# A minibinder for a carboxymuconolactone decarboxylase-like protein

The target is a bacterial carboxymuconolactone decarboxylase-like domain-containing protein: MIAPRVAPPDVDTNDPIEGSVLAHQPELLHAFLRLYGTLWSHGELDQFTKEMARIRNARTVNCPICKATRFSGARSEGLTEDTVDKIRDGYDASDLTPRHKAVLSWVDAFLADPAGRHESLHKKLLAHFTPAQIVELTAGIGLFMGFSKIAVSLGGLPDEIPVYEQPTPEVPEQP

The starting binder has 69 residues: MSEEKLEEFKEINRDSLEKFLEILVRENPDLIKSAEDLKKMGKMYPPMTALFTDEDILEIAEKVMRKLR

Structure prediction before any mutation:
């Protein structure tokens, strides 16, 4: 178990991200909340798919807090713990759909070798997703990677975290 | 979010918060001597505690400390 390297500030909020270490940088926090809320609440891609990508990244980065988080929108679209259990290494052998397997493969490819050709994978992605959806997915993976690495490097690394549900991120109201 | 929505998420996650606080006590037996110590440590992990008020967290922490005595 690793304690937070930077203690989150004691702010009066119900939002776990507003209460995170990012709150030491209020302008960065505000910009992140707007971008992250746009990703989750104003995109074309379904919540279930984005949550699968988020959780796959969380496992790759090994962020216990990120791995334990479930956004309510994805739950409402039918994401269960049985489905989440299939996101582990070896997911190609699972009964996940070809569409979901393509997403997980793209998360892996983007994180490991974004400059690689990945021709077969790109053909699969275009068979299941529009260009706008692929860009949305890819932008999401970048945000998941950046935030999860901040969380794991500065926000502590407990050995065990129970699964918990959070509200789907929304664009905050302007001050 | 509305007060009604906030209470819904608290209800969904109360058991998970209790289990998390139990984990913190097991992993930090020398640092956590009271429910107040446990609440303070729990608040270092906002994803688990931000949805709850300090009063809610302390109540659950008191339950955990009594259970693990």

The site has two main parts. One is the target's N-terminal region, largely loop, from Met1 to Ser20. The other runs from Gly156 to Pro167 and includes a short strand, Tyr164 to Gln166. The target's helical Ile65 and Ser72 lie alongside. The binder's first helix mainly follows the C-terminal stretch, while its residues 43 to 50, spanning the end of helix 2 and the start of helix 3, reach both parts.

Every structure and effect on binding described here is computed, not measured. Each step alters the best design so far, called the incumbent, and is compared with it.

## 1. Phe9→Leu, Pro47→Asp and Met48→Leu

With Phe9→Leu, Pro47→Asp and Met48→Leu, the modelled complex seems more tightly bound. In helix 1, the smaller Leu9 keeps the target's Glu165 and Pro167 but gives up Ser72 and Gln166. In helix 3, Asp47 leaves target Pro16, stays against Ile65 and Tyr164, and adds a hydrogen bond to Gln166. Leu48, like the methionine, touches target Ile161 and Tyr164.

The new bond may help, and aspartate generally suits the start of a helix, but no substitution can be credited alone. All three are carried forward.

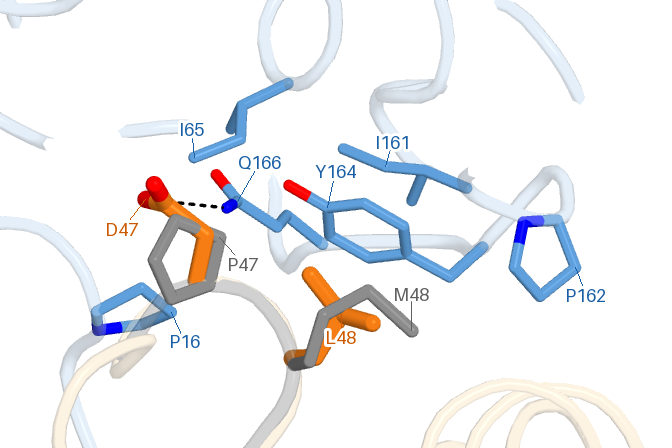
Pro47→Asp and Met48→Leu near target Ile65, Ile161, Tyr164 and Gln166, with old side chains gray, new ones orange and target residues blue. These views use one predicted model apiece and draw its polar contacts as dashes; the description keeps to bonds found in a majority of the models.

## 2. Met1→Thr, Pro46→Glu and Leu48→Phe

With Met1→Thr, Pro46→Glu and Leu48→Phe, the binder is predicted to grip the target far worse, and it has no reliable placement. In the incumbent, binder Met1 touches target Pro167, Pro46 rests on target Pro8 and Gly19, and Leu48 meets target Ile161 and Tyr164. A charge or a bulky ring could disrupt these nonpolar contacts, though the culprit is unknown. None is kept.

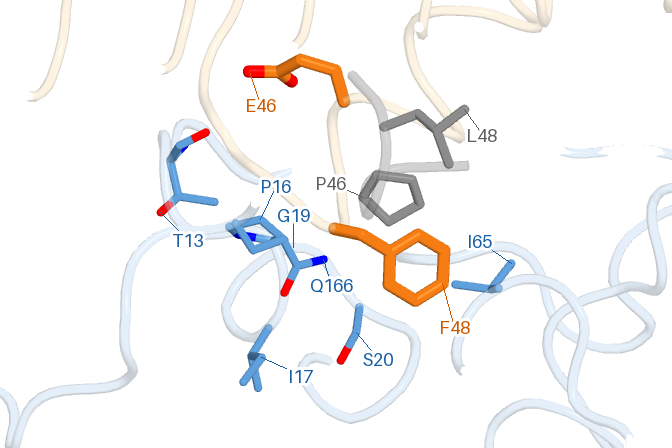
Leu48→Phe and Pro46→Glu, overlaid on the incumbent's pose, near target Pro16, Gly19, Ser20 and Ile65.

## 3. Asn13→Ser, Phe20→Tyr and Leu24→Gly

Carrying Asn13→Ser, Phe20→Tyr and Leu24→Gly, the predicted complex appears far less stable, with no dependable arrangement. All three lie in helix 1. Asn13 normally hydrogen-bonds to the backbone of target Glu165, Phe20 covers target Pro158 and Pro162, and Leu24 touches target Met1. Serine shortens the reach, tyrosine adds a polar tip, and glycine removes a side chain while tending to weaken helices. Any could contribute, and the incumbent stays.

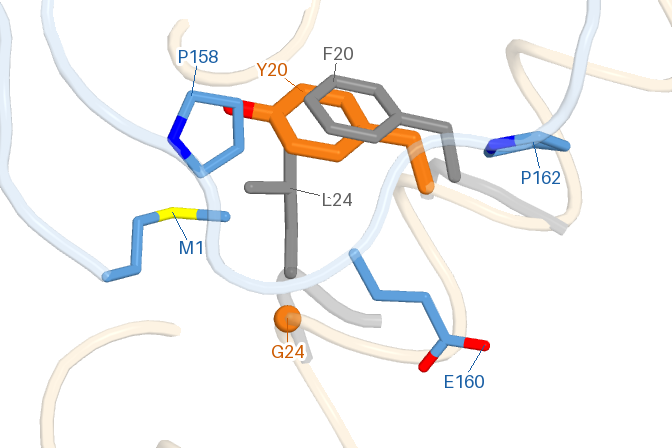
Phe20→Tyr and Leu24→Gly, overlaid on the incumbent's pose, near target Met1, Pro158, Glu160 and Pro162.

## 4. Pro46→Ser

The computed verdict on Pro46→Ser is essentially unchanged binding. At the start of helix 3, serine loses proline's contact with target Pro8 but lies against Pro16 and Gly19, hydrogen-bonding to their backbones and that of Ser20. These polar contacts may roughly offset the lost ring and its rigidity. With no clear gain, proline stays.

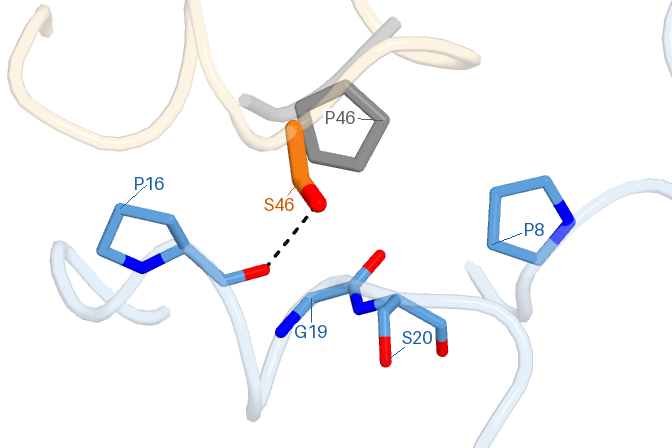
Pro46→Ser beside target Pro8, Pro16, Gly19 and Ser20.

## 5. Ile12→Val, Phe20→Tyr and Glu27→Asn

Swapped into the incumbent, Ile12→Val, Phe20→Tyr and Glu27→Asn greatly impair predicted binding. Val12 still touches target Glu165, while Tyr20 keeps target Pro162 but loses Pro158. Asn27 replaces a like-charge encounter with target Asp159 by a hydrogen bond, yet leaves target Met1, as does binder Leu24.

Thinner packing along helix 1 may outweigh the better charge pairing. Tyr20 also appears in step 3, but neither step isolates it. The set is discarded.

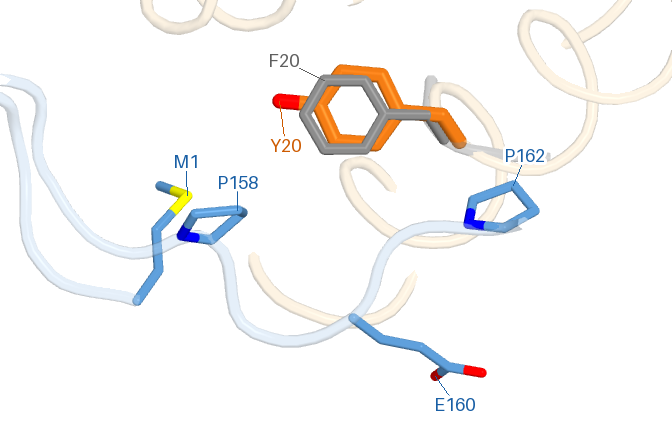
Phe20→Tyr near target Met1, Pro158, Glu160 and Pro162.

## 6. Leu51→Ile

With Leu51→Ile, the modelled complex seems more tightly bound. This loop residue follows helix 3 at the edge of the interface. Leucine grazes target Asn14, Glu165 and Pro167, whereas isoleucine brushes only Asn14. Elsewhere, binder Lys5 gains a hydrogen bond to target Ser72, and Leu48 loses target Ile161.

The residue's own contacts do not explain the gain. Branching closer to the backbone may adjust how the helices sit. Ile51 joins the incumbent.

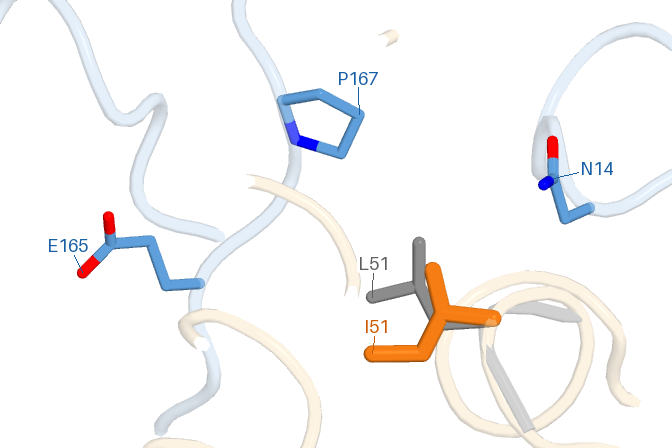
Leu51→Ile near target Asn14, Glu165 and Pro167.

## 7. Tyr45→Met

With Tyr45→Met, the binder is expected to grip the target much worse. From the loop between helices 2 and 3, tyrosine rests against target Pro4. Methionine touches target Met1 and Gly156 instead, and the bond from binder Lys5 to target Ser72 disappears. Aromatic rings pair well with proline, and a flexible chain probably cannot supply the same flat surface. Tyrosine is retained.

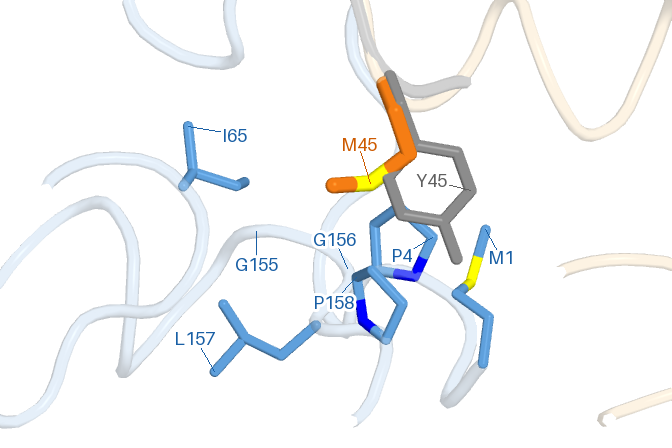
Tyr45→Met among target Met1, Pro4, Gly156 and Pro158.

## 8. Leu48→Asp

Carrying Leu48→Asp, the computed complex appears far less stable than the incumbent, and the binder's position becomes uncertain. Leucine sits against target Tyr164, as methionine does in the starting design. Aspartate probably pays heavily to shed water beside that aromatic ring. Leu48 stays.

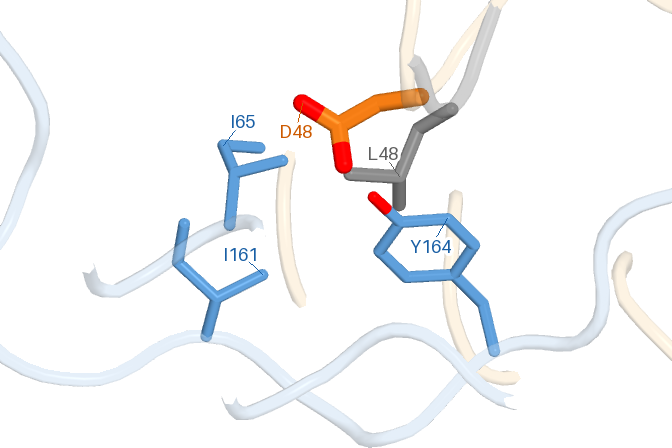
Leu48→Asp, overlaid on the incumbent's pose, near target Ile65, Ile161 and Tyr164.

## 9. Ala50→Arg

The predicted verdict on Ala50→Arg is sharply reduced binding, with no trustworthy docked structure. Alanine in helix 3 fits against target Asn14 and Pro16. Contact through a mere methyl group implies a close approach, which may leave no room for a long, charged side chain. Alanine remains.

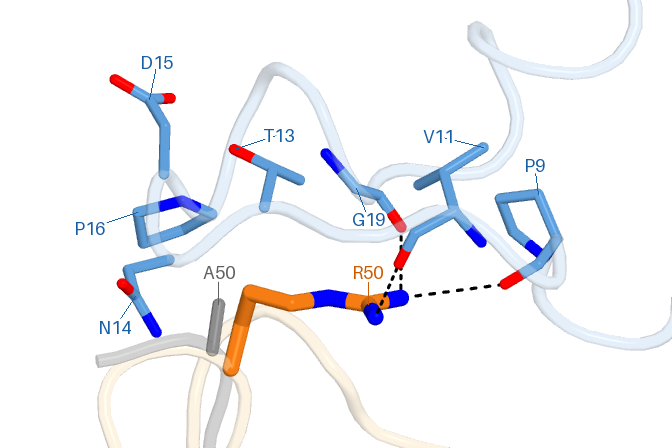
Ala50→Arg beside target Thr13, Asn14, Asp15 and Pro16.

## 10. Lys40→Glu

Swapped into the incumbent, Lys40→Glu boosts predicted binding. Neither side chain at this helix 2 position makes lasting contact with the target. Elsewhere, binder Arg26 gains a salt bridge to target Glu160, Glu27 hydrogen-bonds to the backbone of target Asp159, and Met44 reaches target Ala7. Binder Lys19 and Ala50 lose target Pro162 and Asn14, respectively.

The effect looks indirect, perhaps arising from altered charge balance within the binder, but the contacts cannot establish a cause. Glu40 is carried forward.

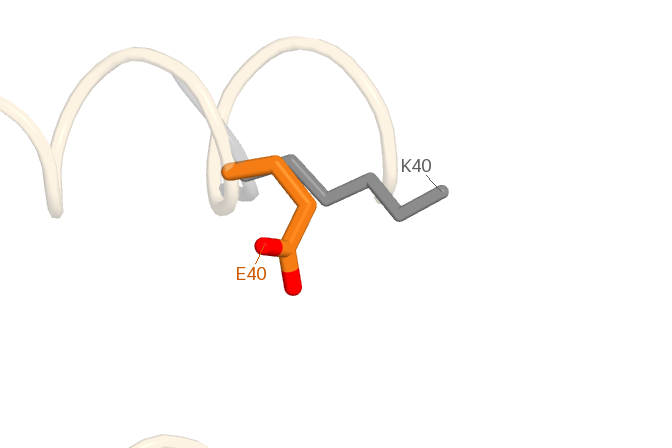
Lys40→Glu, with no target residue close enough to be drawn.

## 11. Asn13→Ser

With Asn13→Ser alone, the modelled complex seems far more loosely bound and lacks a well-defined arrangement. Asparagine lies against target Glu165 and hydrogen-bonds to its backbone. Serine can also form hydrogen bonds, but is probably too short to reach this strand. This substitution could be enough to account for step 3, though that does not clear the other two. Asn13 is kept.

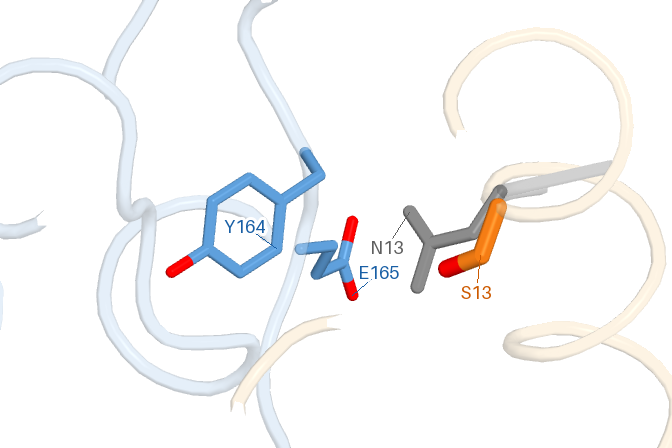
Asn13→Ser, overlaid on the incumbent's pose, beside target Tyr164 and Glu165.

## 12. Asn13→Ala

With Asn13→Ala, the binder is predicted to grip the target far worse, again without a reliable placement. Alanine favors helices, but its side chain cannot bond to the backbone of target Glu165. Together with the serine result, this suggests that the position needs both polarity and reach. The incumbent stands.

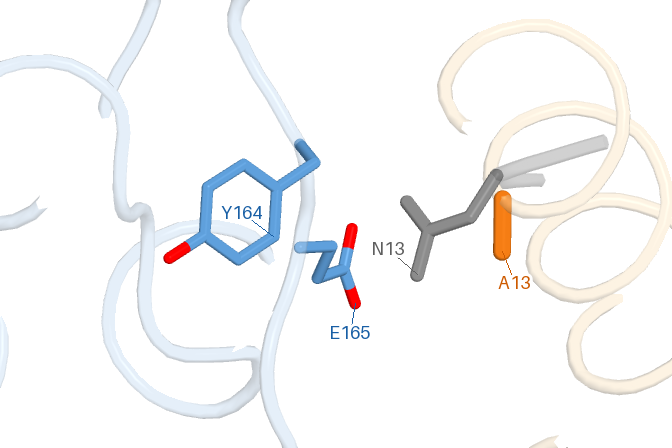
Asn13→Ala, overlaid on the incumbent's pose, beside target Tyr164 and Glu165.

## 13. Ile12→Arg

Carrying Ile12→Arg, the predicted complex appears much less stable than the incumbent. Isoleucine in helix 1 packs against target Glu165, and arginine forms a salt bridge with it instead. However, binder Lys5 loses both its own salt bridge to that glutamate and its hydrogen bond to target Ser72.

Arginine seems to compete for a partner already engaged, sacrificing nonpolar contact as it does so. A new ion pair has to be weighed against what it displaces. Ile12 stays.

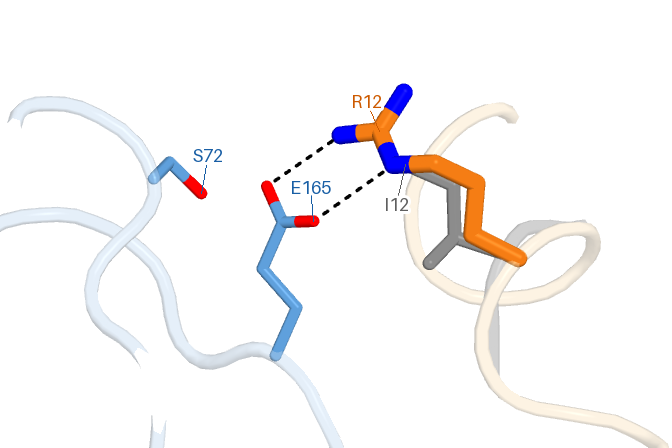
Ile12→Arg near target Ser72 and Glu165.

## 14. Phe20→Gln

The computed verdict on Phe20→Gln is greatly reduced binding, and no convincing complex emerges. The phenylalanine ring covers target Pro158, Ile161 and Pro162, a nonpolar patch that a flexible amide would probably cover poorly. The tyrosine variants of steps 3 and 5 fit a dislike of polarity here, although both carry other changes. Phe20 is retained.

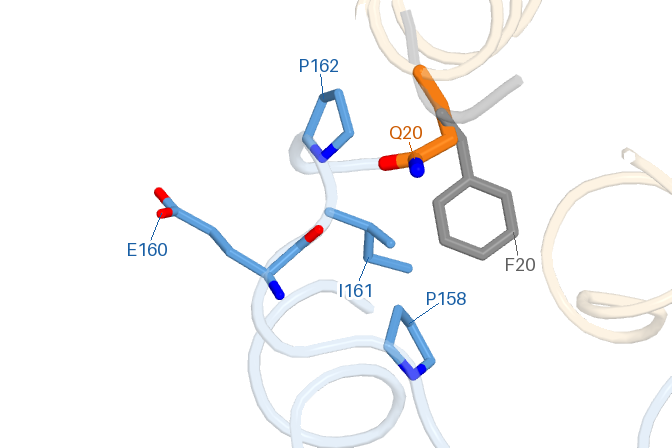
Phe20→Gln, overlaid on the incumbent's pose, near target Pro158, Glu160, Ile161 and Pro162.

## 15. Pro46→Ser

Swapped into the current incumbent, Pro46→Ser strongly impairs predicted binding. As in step 4, serine leaves target Pro8 and bonds to the backbones of Pro16, Gly19 and Ser20. This time binder Glu27 also loses target Asp159, and binder Met1 loses target Asn14.

The local contacts do not explain the different outcome. The incumbent has since acquired Ile51 and Glu40, and may depend more on proline's rigidity. A substitution that is neutral in one background can be costly in another. Proline stays.

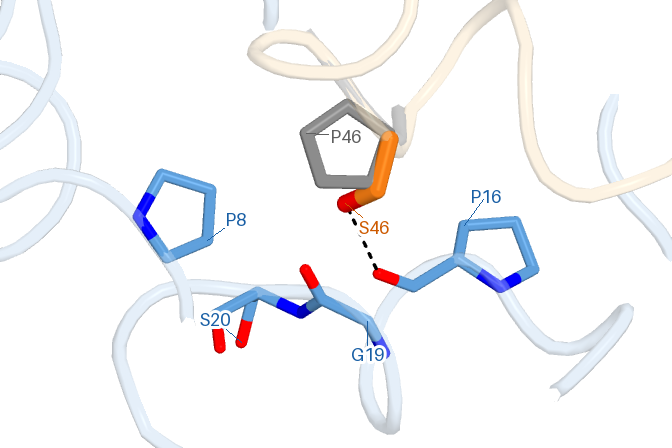
Pro46→Ser among target Pro8, Pro16, Gly19 and Ser20.

## 16. Glu27→Asp

With Glu27→Asp, the modelled complex seems about as tightly bound. Late in helix 1, glutamate touches target Met1 and Asp159 and bonds to the latter's backbone, despite lying near the like charges of target Asp159 and Glu160. The shorter aspartate gives up those contacts and remains close only to the charge of Asp159.

Lost contacts and reduced repulsion may cancel. The result also suggests that losing Asp159 is not enough to explain step 15. Glu27 remains.

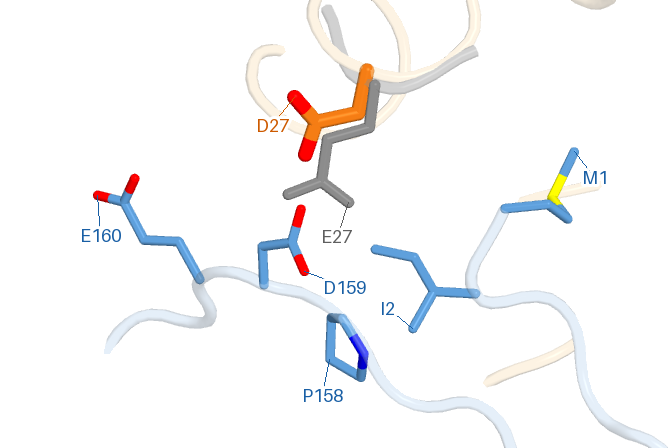
Glu27→Asp near target Met1, Asp159 and Glu160.

## 17. Ser16→Lys, Ile23→Gly and Pro46→Phe

With Ser16→Lys, Ile23→Gly and Pro46→Phe, the binder is expected to grip the target far worse, and it cannot be placed with confidence. In the incumbent, Ser16 touches target Pro162 and bonds to the backbone of Val163, Ile23 meets target Glu160, and Pro46 rests on target Pro8 and Gly19. Lysine and phenylalanine may crowd close contacts, while glycine may loosen helix 1. Their effects cannot be separated, and none is adopted.

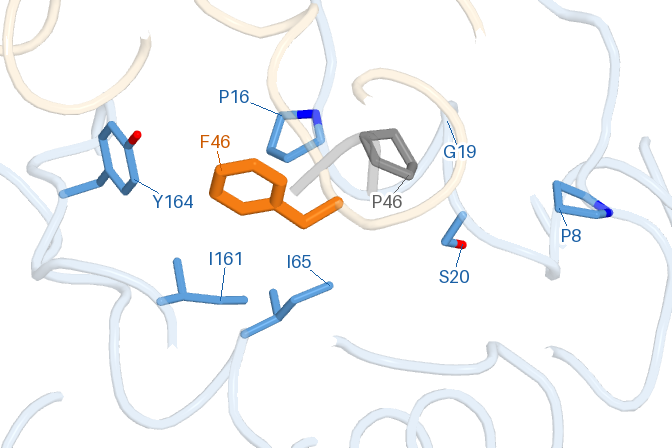
Pro46→Phe near target Pro8, Pro16, Gly19 and Ser20.

## The resulting design

The best design overall is the incumbent from step 10: MSEEKLEELKEINRDSLEKFLEILVRENPDLIKSAEDLKEMGKMYPDLTAIFTDEDILEIAEKVMRKLR

It carries Phe9→Leu, Lys40→Glu, Pro47→Asp, Met48→Leu and Leu51→Ile. Its predicted binding is far better than that of the starting design, and its interface is modelled with confidence.

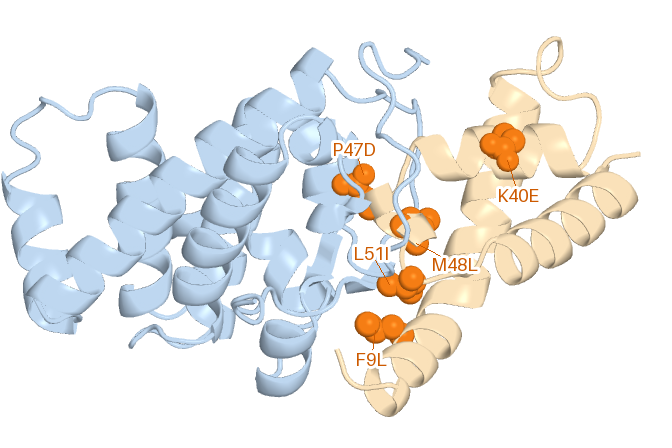
The whole final complex, with the target pale blue, the binder pale orange and side chains that differ from the start as orange spheres.

## What this target wants from a binder

Along the target's C-terminal stretch, the predictions favor backbone hydrogen bonds flanked by nonpolar packing. Binder Asn13 supplies an amide that reaches the backbone of target Glu165, and Phe20 covers target Pro158, Ile161 and Pro162. Binder Ile12 and Leu48 provide hydrophobic surfaces for target Glu165 and Tyr164, respectively. Binder Ser16 bonds to the backbone of target Val163, though it is never tested alone.

Against the N-terminal region, they favor an aromatic Tyr45 on target Pro4, a compact Pro46 by target Pro8 and Gly19, and a small Ala50 against target Pro16. Binder Leu9 and Asp47 are favored only as part of a set with Leu48. Ile51 and Glu40 seem to help indirectly, and position 27 tolerates either acidic residue.

The predictions argue against shortening binder position 13, making 20 polar, removing the ring at 45, placing a charge at 48 or putting a bulky residue at 50. They also warn against trading packing for polar contacts, as arginine at 12 and serine at 46 do, since the added bonds bring no predicted gain.